# Nanobody design against a DUF1413 domain-containing protein

A binding site on a small protein rich in both charged and nonpolar residues poses a problem of water. Burying nonpolar side chains pays only if the shapes fit, while burying polar groups is costly unless they find new partners. Here the target is a DUF1413 domain-containing protein from the Terrabacteria group, and the binder is a nanobody. All structures and binding effects are computed, not measured, and may be mistaken.

Target sequence: MNIIGEAKKRISSLPTGTQFSLNDLFTGIEWNHFEKKDRLLAGRNFFALVEDKKISDVESNGKTSGNKQIYIKK

Starting nanobody: QVQLQESGGGLVQAGGSLRLSCAASGSISSDYEAGWYRQAPGKQRELVAAINSIGITVYANSVKGRFTISRDNAANTVYLQMNSLKPEDTAVYYCNVWRIDMSGSEDDYWGQGTQVTVSS

The predicted pose of the binder on its target:
């Protein structure tokens, strides 16, 4: 499964105003099956795509106290 | 402490439908993941469906297109709509609510189970 490709598909069905981190676009069952290195790389790449306006309807929305990037569906 | 109570099980003919409900005694906050598992006699418990805190779902291949998981946070209830039931769906169905908090502690709650029996 391509983490970023699947994330883009799932974003399209989110209601406006939904706050999420990348892992929230997956169930815990799915997320735990990805290798850690792949999760970390997807996190950096997804952030870069959002900041470059390459993912419509999503903006960065700060970070958690644990330094996890938060996004918001527009 | 959350306690879970399943309902809606019973005996149904093949091709029929059932709707399972799982009511929580405490508040299920929007950050819990909920799921349904099933166990037939002599078999290991298997995942049927799960729904996470923002509504993302996953299904076992054997139930895709026939079962639908949903949640109603205002009602503290998780549902499983089961259509086109087959004898192979016969099992005890368990509701599960799960999360890992910010400290890494895991909250994991299970219901008592409800029997679903599908006759041919």
């Amino acid at each position: 499964m391509n983490i970023i490709g699947e994330a883009k598909k799932r974003i399209s069905s989110l209601p406006t105003g939904t706050q999420f981190s990348l892992n929230d676009l997956f169930t815990g069952i799915e997320w735990n099956h990805f290798e850690k290195k792949d999760r970390l790389l997807a996190g950096r790449n997804f952030f870069a795509l959002v900041e470059d306006k390459k993912i419509s309807d999503v903006e960065s929305n700060g970070k958690t106290s644990g330094n996890k990037q938060i996004y918001i569906k527009k | 402490q959350v306690q879970l109570q399943e309902s809606g099980g019973g005996l149904v003919q093949a091709g029929g439908s059932l709707r399972l409900s799982c009511a929580a005694s405490g508040s299920i906050s929007s950050d819990y993941e909920a799921g349904w598992y099933r166990q037939a006699p002599g078999k290991q418990r298997e995942l049927v469906a799960a729904i996470n805190s923002i509504g993302i779902t996953v299904y076992a291949n054997s139930v895709k297109g026939r079962f639908t998981i949903s949640r109603d946070n205002a009602a503290n209830t998780v549902y499983l709509q089961m259509n086109s039931l087959k004898p192979e769906d016969t099992a005890v169905y368990y509701c599960n609510v799960w999360r890992i908090d910010m400290s890494g502690s895991e909250d994991d709650y299970w219901g008592q189970g409800t029997q679903v029996t599908v006759s041919s």

Numbering is sequential along each chain and follows no antibody scheme. Residues are the nanobody's unless identified as the target's. Each trial modifies the template, the best design so far, and is compared with it. The first template is the starting nanobody, which has no reliable predicted placement on the target.

## Trial 1

Predicted affinity falls after Ile54 to Leu, Ile56 to Leu, Trp98 to Phe and Met102 to Phe. All four positions, in CDR2 and CDR3, stay nonpolar. Neither design docks convincingly, so contacts cannot explain the decline, and the template stands.

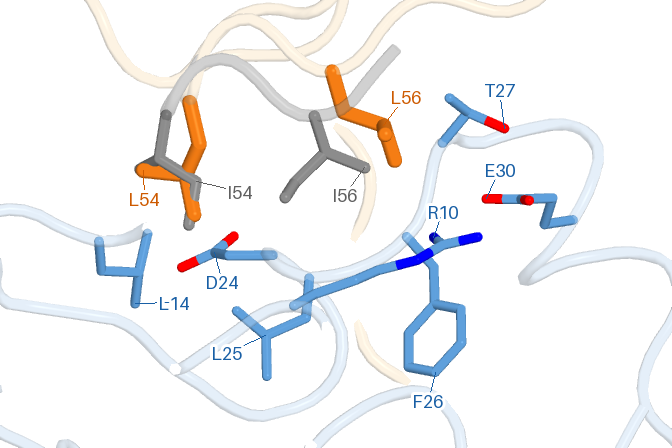
Ile54 to Leu and Ile56 to Leu near target Arg10, Asp24, Leu25 and Phe26, with old side chains gray, new ones orange and target residues blue. Throughout, dashed lines are the polar contacts of just the one model drawn; the text follows the consensus of the predictions, so the two can differ.

## Trial 2

For Ala50 to Gly, Ile54 to Leu, Ile56 to Asn and Val58 to Leu, the predicted binding outlook is negative. This CDR2 set removes a methyl group at 50 and makes 56 polar. Placement remains uncertain, and the set is dropped.

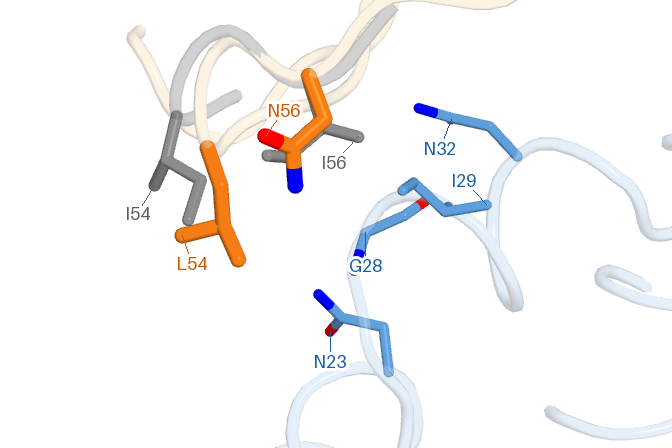
Ile54 to Leu and Ile56 to Asn with target Asn23, Gly28, Ile29 and Asn32, the old binder overlaid on the new pose.

## Trial 3

The computed effect of Glu33 to Asp and Ile56 to Val is detrimental. Each shortens a side chain by one carbon, in CDR1 and CDR2 respectively. There is still no dependable interface to interpret, and neither is kept.

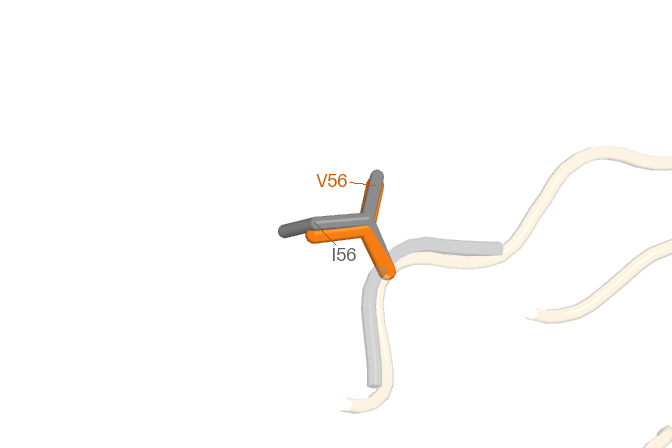
Ile56 to Val, the old binder overlaid on the new pose, with no target residue close enough to draw.

## Trial 4

Asn52 to Lys, Ile54 to Leu, Ile56 to Val and Val58 to Gly seem to hurt predicted binding. Adding a positive charge to CDR2 while trimming its nonpolar bulk leaves the docking unresolved. The starting design remains the template.

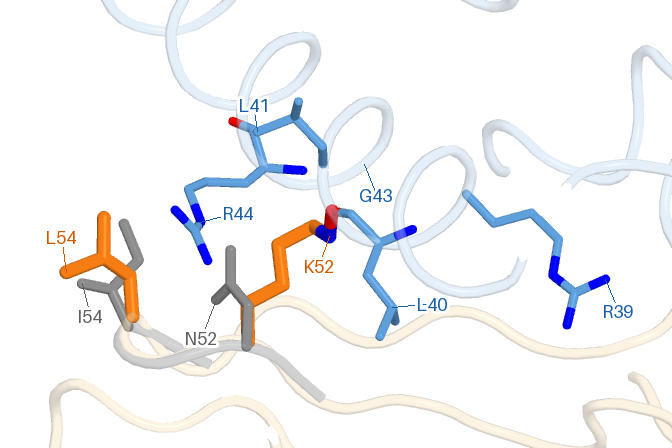
Asn52 to Lys and Ile54 to Leu with target Arg39, Leu40, Leu41 and Arg44, the old binder overlaid on the new pose.

## Trial 5

Ser53 to Arg and Asp107 to Thr make the nanobody stickier toward the target in the model. A credible complex appears, in which Arg53 of CDR2 forms a salt bridge with target Asp24. Thr107 in CDR3 has no lasting contact. The charge pair is the likelier cause, though the substitutions are not tested separately. Both enter the template.

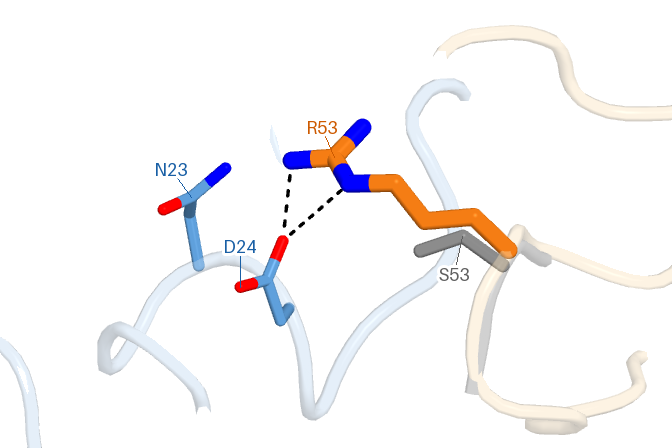
Ser53 to Arg beside target Asn23 and Asp24.

## Trial 6

Should Val58 be changed to Leu, recognition of the target is expected to improve greatly. Valine at this CDR2 position rests against target Thr27 and Glu30. Leucine keeps both and also reaches target Ile29, probably burying more nonpolar surface with its extra carbon. The same substitution was part of the losing set in trial 2, but here it acts alone on a template that already docks. It is carried forward.

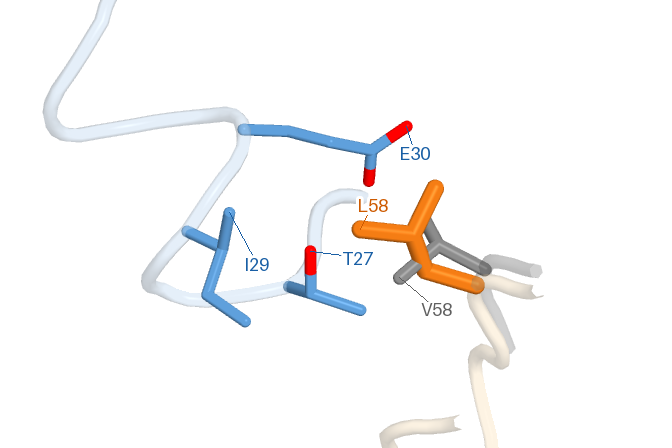
Val58 to Leu with target Thr27, Ile29 and Glu30.

## Trial 7

Predicted affinity is about the same after Ile100 to Phe and Ser103 to Gly. Neither original CDR3 residue holds a contact. The new ring meets target Asn32, while Gly103 stays unengaged. Touching this polar side chain brings no evident net gain, and the template is unchanged.

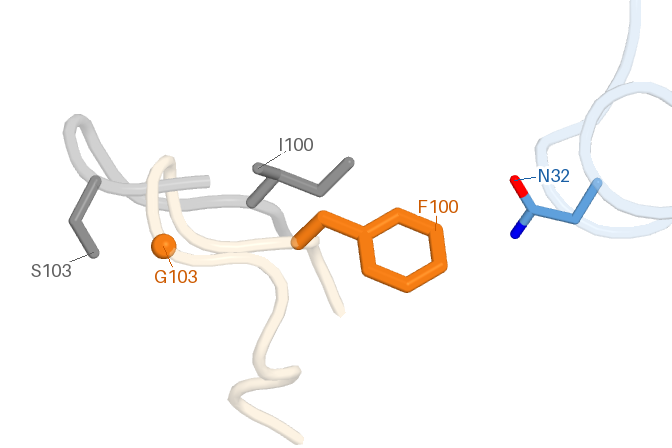
Ile100 to Phe and Ser103 to Gly with target Asn32.

## Trial 8

The modelled outlook for Arg53 to Ser with Trp98 to Phe is negative. Serine, short and uncharged, gives up the salt bridge to target Asp24, and Phe98 loses the faint contact that tryptophan makes with target Ile29. The lost charge pair plausibly matters more, in keeping with trial 5. Neither substitution is kept.

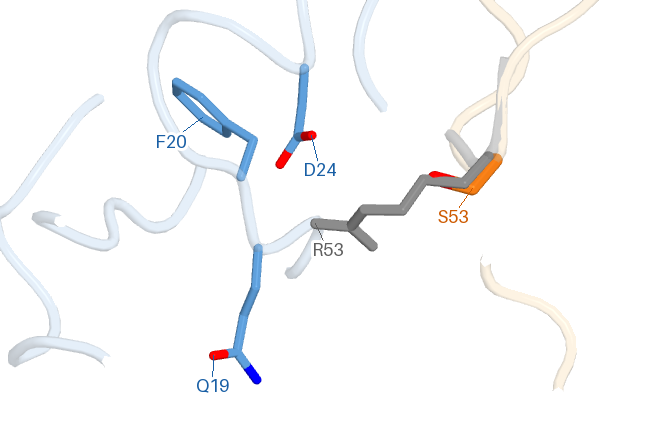
Arg53 to Ser with target Gln19, Phe20 and Asp24.

## Trial 9

The predicted effect of Ala50 to Gln and Ile56 to Leu is severely detrimental. In the template, Ala50 grazes target Thr27 and Ile29, and Ile56 nestles against target Arg10, Leu25 and Phe26. The variant no longer docks reliably and is discarded. Glutamine may crowd a tight space, or leucine's different branching may spoil the fit.

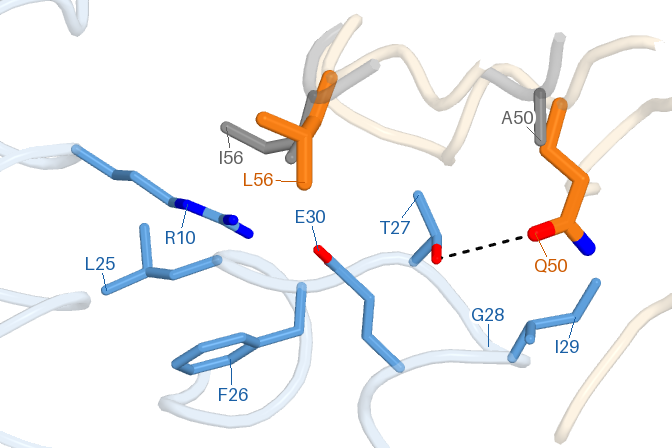
Ile56 to Leu and Ala50 to Gln with target Arg10, Leu25, Phe26, Thr27 and Ile29.

## Trial 10

Asp31 to Asn, Glu33 to Asp, Arg53 to Ser and Leu58 to Glu appear to hurt computed binding badly. Asp31 has no target partner, but Glu33 hydrogen-bonds to the backbone of target Gly28, and Arg53 supplies the salt bridge. Glu58 would put a negative charge beside target Ile29 and the like-charged Glu30. With several contacts disturbed at once, the placement becomes uncertain, and the set is dropped.

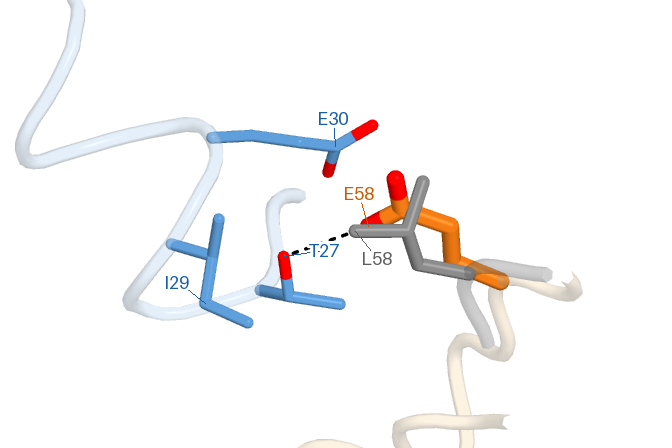
Leu58 to Glu with target Thr27, Ile29 and Glu30.

## Trial 11

Ile54 to Lys, Ile56 to Asp, Thr57 to Gln and Leu58 to Thr render the nanobody far less sticky in the model. In the template, Ile54 lies against target Thr18 and Asp24, Thr57 brushes target Thr27, and Ile56 and Leu58 cover nonpolar target residues. No credible complex survives, probably because charged and polar groups replace so much of the nonpolar face of CDR2. The template stays.

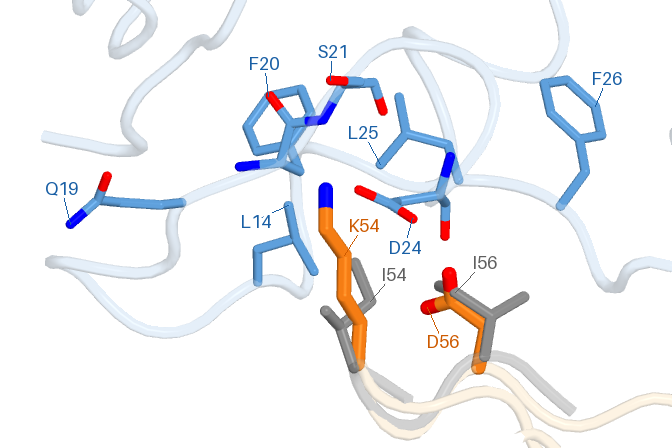
Ile54 to Lys and Ile56 to Asp with target Leu14, Asp24, Leu25 and Phe26, the variant overlaid on the earlier pose.

## Trial 12

If Met102 becomes Arg, predicted recognition continues essentially unaltered. Neither side chain engages the target consistently, so this CDR3 position seems to tolerate a charge without using it. Met102 is retained.

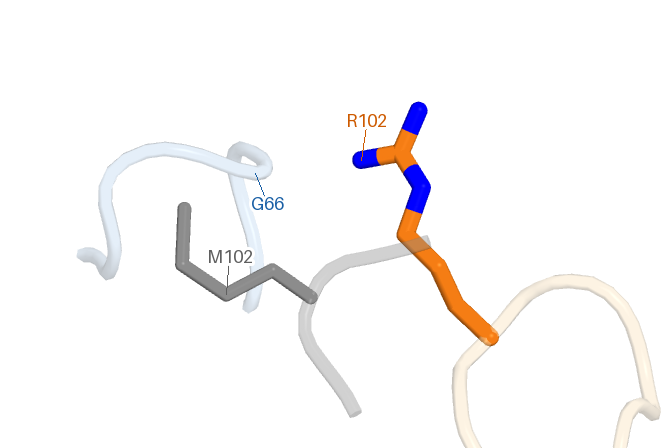
Met102 to Arg with target Gly66, the old binder overlaid on the new pose.

## Trial 13

Predicted affinity improves after Asp31 to Ser, Trp98 to Phe, Ile100 to Phe and Asp101 to Ser. Phe98 sits against target Ile29, which tryptophan only skims. Phe100 covers target Gly28, Ile29 and Asn32, where isoleucine has no stable contact. Positions 31 and 101 each shed a negative charge and remain unengaged.

Neither phenylalanine brings a gain in its earlier setting (trials 7 and 8), so the rings may work together or depend on the serines. All four substitutions enter the template.

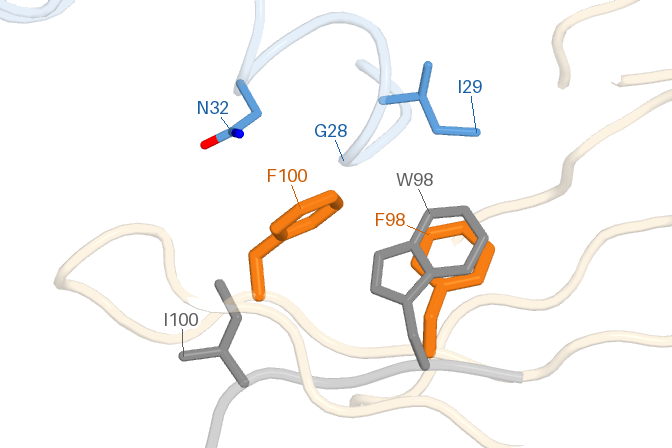
Ile100 to Phe and Trp98 to Phe with target Gly28, Ile29 and Asn32, the old binder overlaid on the new pose.

## Trial 14

With Glu33 to Asp, Arg53 to Ser, Leu58 to Val and Ser101 to Asp, the predicted outlook is strongly negative. Asp33 preserves the hydrogen bond to the backbone of target Gly28 but loses glutamate's packing against target Thr27. Ser53 forfeits the salt bridge, and Val58 touches target Thr27 and Glu30 but falls short of Ile29. Position 101 makes no contact either way. Undoing Leu58, a large gain in trial 6, probably accounts for part of the loss. The set is dropped.

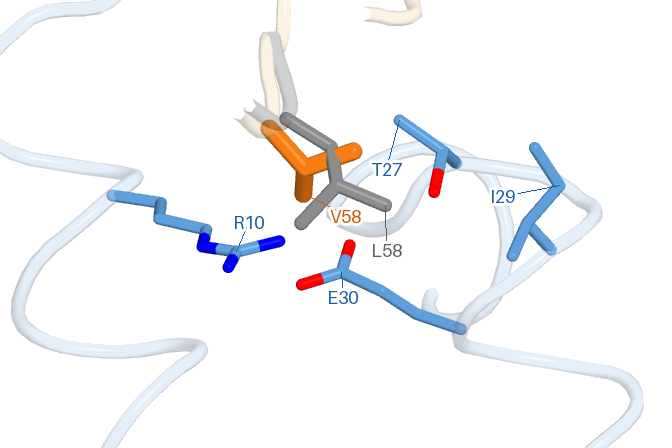
Leu58 to Val with target Arg10, Thr27, Ile29 and Glu30.

## Trial 15

The modelled effect of Ile54 to Asn and Ile56 to Met is highly detrimental. Ile54 presses against target Asp24, whereas asparagine only brushes target Leu14, Thr18 and Asp24. Met56 keeps target Arg10 and Leu25 but trades Phe26 for Leu14. Compact, branched isoleucines seem to fit here better than a polar amide and a flexible chain, although either substitution could dominate. Both isoleucines stay.

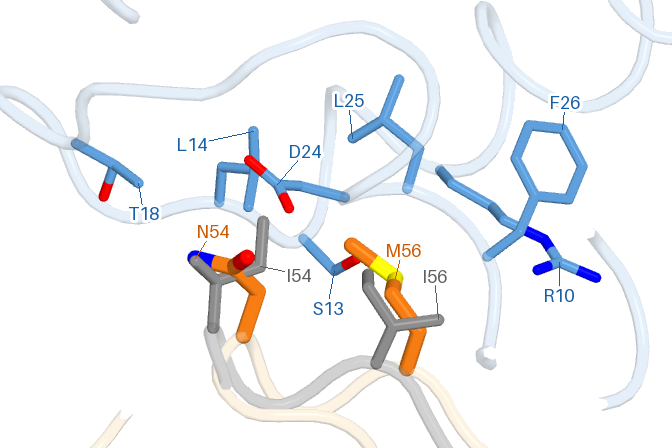
Ile56 to Met and Ile54 to Asn with target Arg10, Leu14, Thr18, Asp24, Leu25 and Phe26.

## Trial 16

Gly104 to Ile looks harmful to predicted binding. The glycine's slight contact with target Asn32 disappears, as does the packing of Phe98 against target Ile29. This remote loss suggests that the bulky residue reshapes CDR3, which may depend on glycine's backbone freedom. Gly104 is retained.

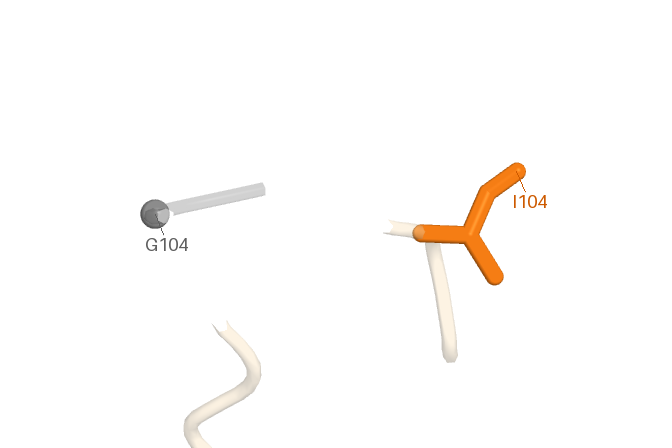
Gly104 to Ile, the old binder overlaid on the new pose, with no target residue close enough to draw.

## Trial 17

Glu33 to Arg, Asn52 to Asp, Arg53 to Asn and Ile54 to Leu leave the nanobody much less sticky in the model. The template's Asn52 hydrogen-bonds to the backbone of target Asp24 and Phe26, and aspartate lacks its amide donor. The set also reverses the charge at 33, near target Thr27 and Gly28, removes the cation paired with target Asp24, and reshapes its neighbor at 54. Docking becomes unreliable, with no single cause identifiable, and the template stands.

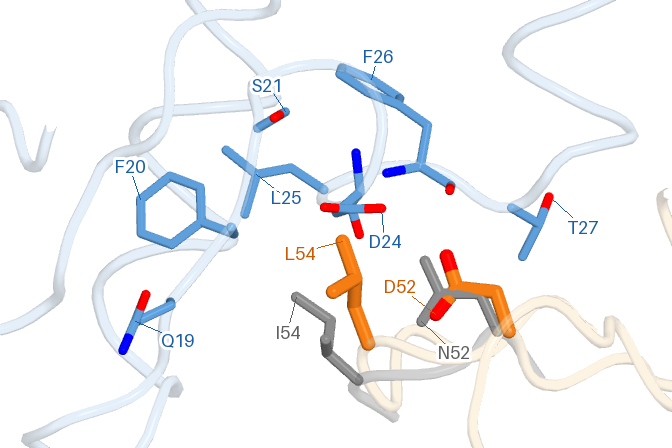
Ile54 to Leu and Asn52 to Asp with target Gln19, Asp24, Leu25 and Phe26, the variant overlaid on the earlier pose.

## Trial 18

Should Phe100 become Thr, recognition is predicted to deteriorate. Threonine keeps none of the ring's contacts with target Gly28, Ile29 and Asn32. Like the original isoleucine, it seems too short to span that surface. This single substitution supports a role for the ring in the present template, and Phe100 stays.

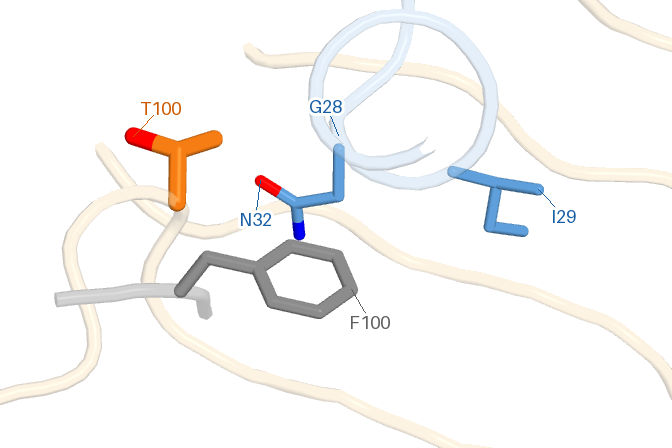
Phe100 to Thr with target Gly28, Ile29 and Asn32.

## Trial 19

Predicted affinity improves after Glu106 to Leu. Neither residue holds a contact with the target, so the contacts do not explain the gain. Removing a negative charge from CDR3 might act indirectly on the loop's shape or electrostatics. Leu106 enters the template.

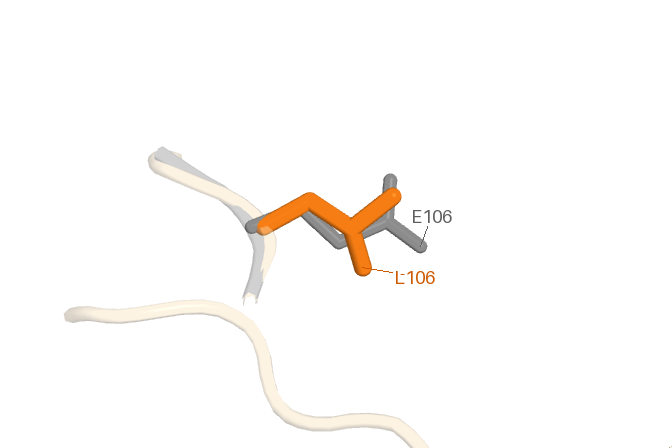
Glu106 to Leu, with no target residue close enough to draw.

## The resulting design

The best design is that of trial 19, which has a confidently modelled interface and is predicted to bind far better than the start. It carries Asp31 to Ser, Ser53 to Arg, Val58 to Leu, Trp98 to Phe, Ile100 to Phe, Asp101 to Ser, Glu106 to Leu and Asp107 to Thr.

Final nanobody: QVQLQESGGGLVQAGGSLRLSCAASGSISSSYEAGWYRQAPGKQRELVAAINRIGITLYANSVKGRFTISRDNAANTVYLQMNSLKPEDTAVYYCNVFRFSMSGSLTDYWGQGTQVTVSS

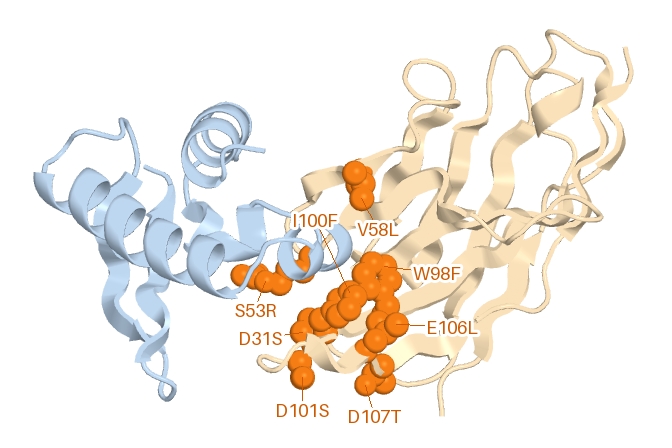
The whole final complex, with the target pale blue, the binder pale orange and side chains that differ from the start as orange spheres.

## What this target wants from a binder

The predictions favor polar anchors beside closely fitted nonpolar side chains, mostly from CDR2. Arg53 pairs with target Asp24 and, in the final model, also hydrogen-bonds to the backbone of target Gln19. Asn52 and Glu33 bond to the target's backbone at Asp24, Phe26 and Gly28. Ile54 rests against target Thr18 and Asp24, and Ile56 against target Arg10, Leu25 and Phe26. The preferences at these positions are inferred from combined substitutions.

Target Ile29 is the nonpolar hub, surrounded by Leu58, Phe98, Phe100 and framework Leu47. Single substitutions favor leucine over valine at 58, phenylalanine over threonine at 100, glycine over isoleucine at 104 and leucine over glutamate at 106.

The predictions argue against removing the positive charge at 53, making 54, 56 or 58 polar, shortening 58 or 100, and adding bulk at 104 or, less certainly, at 50.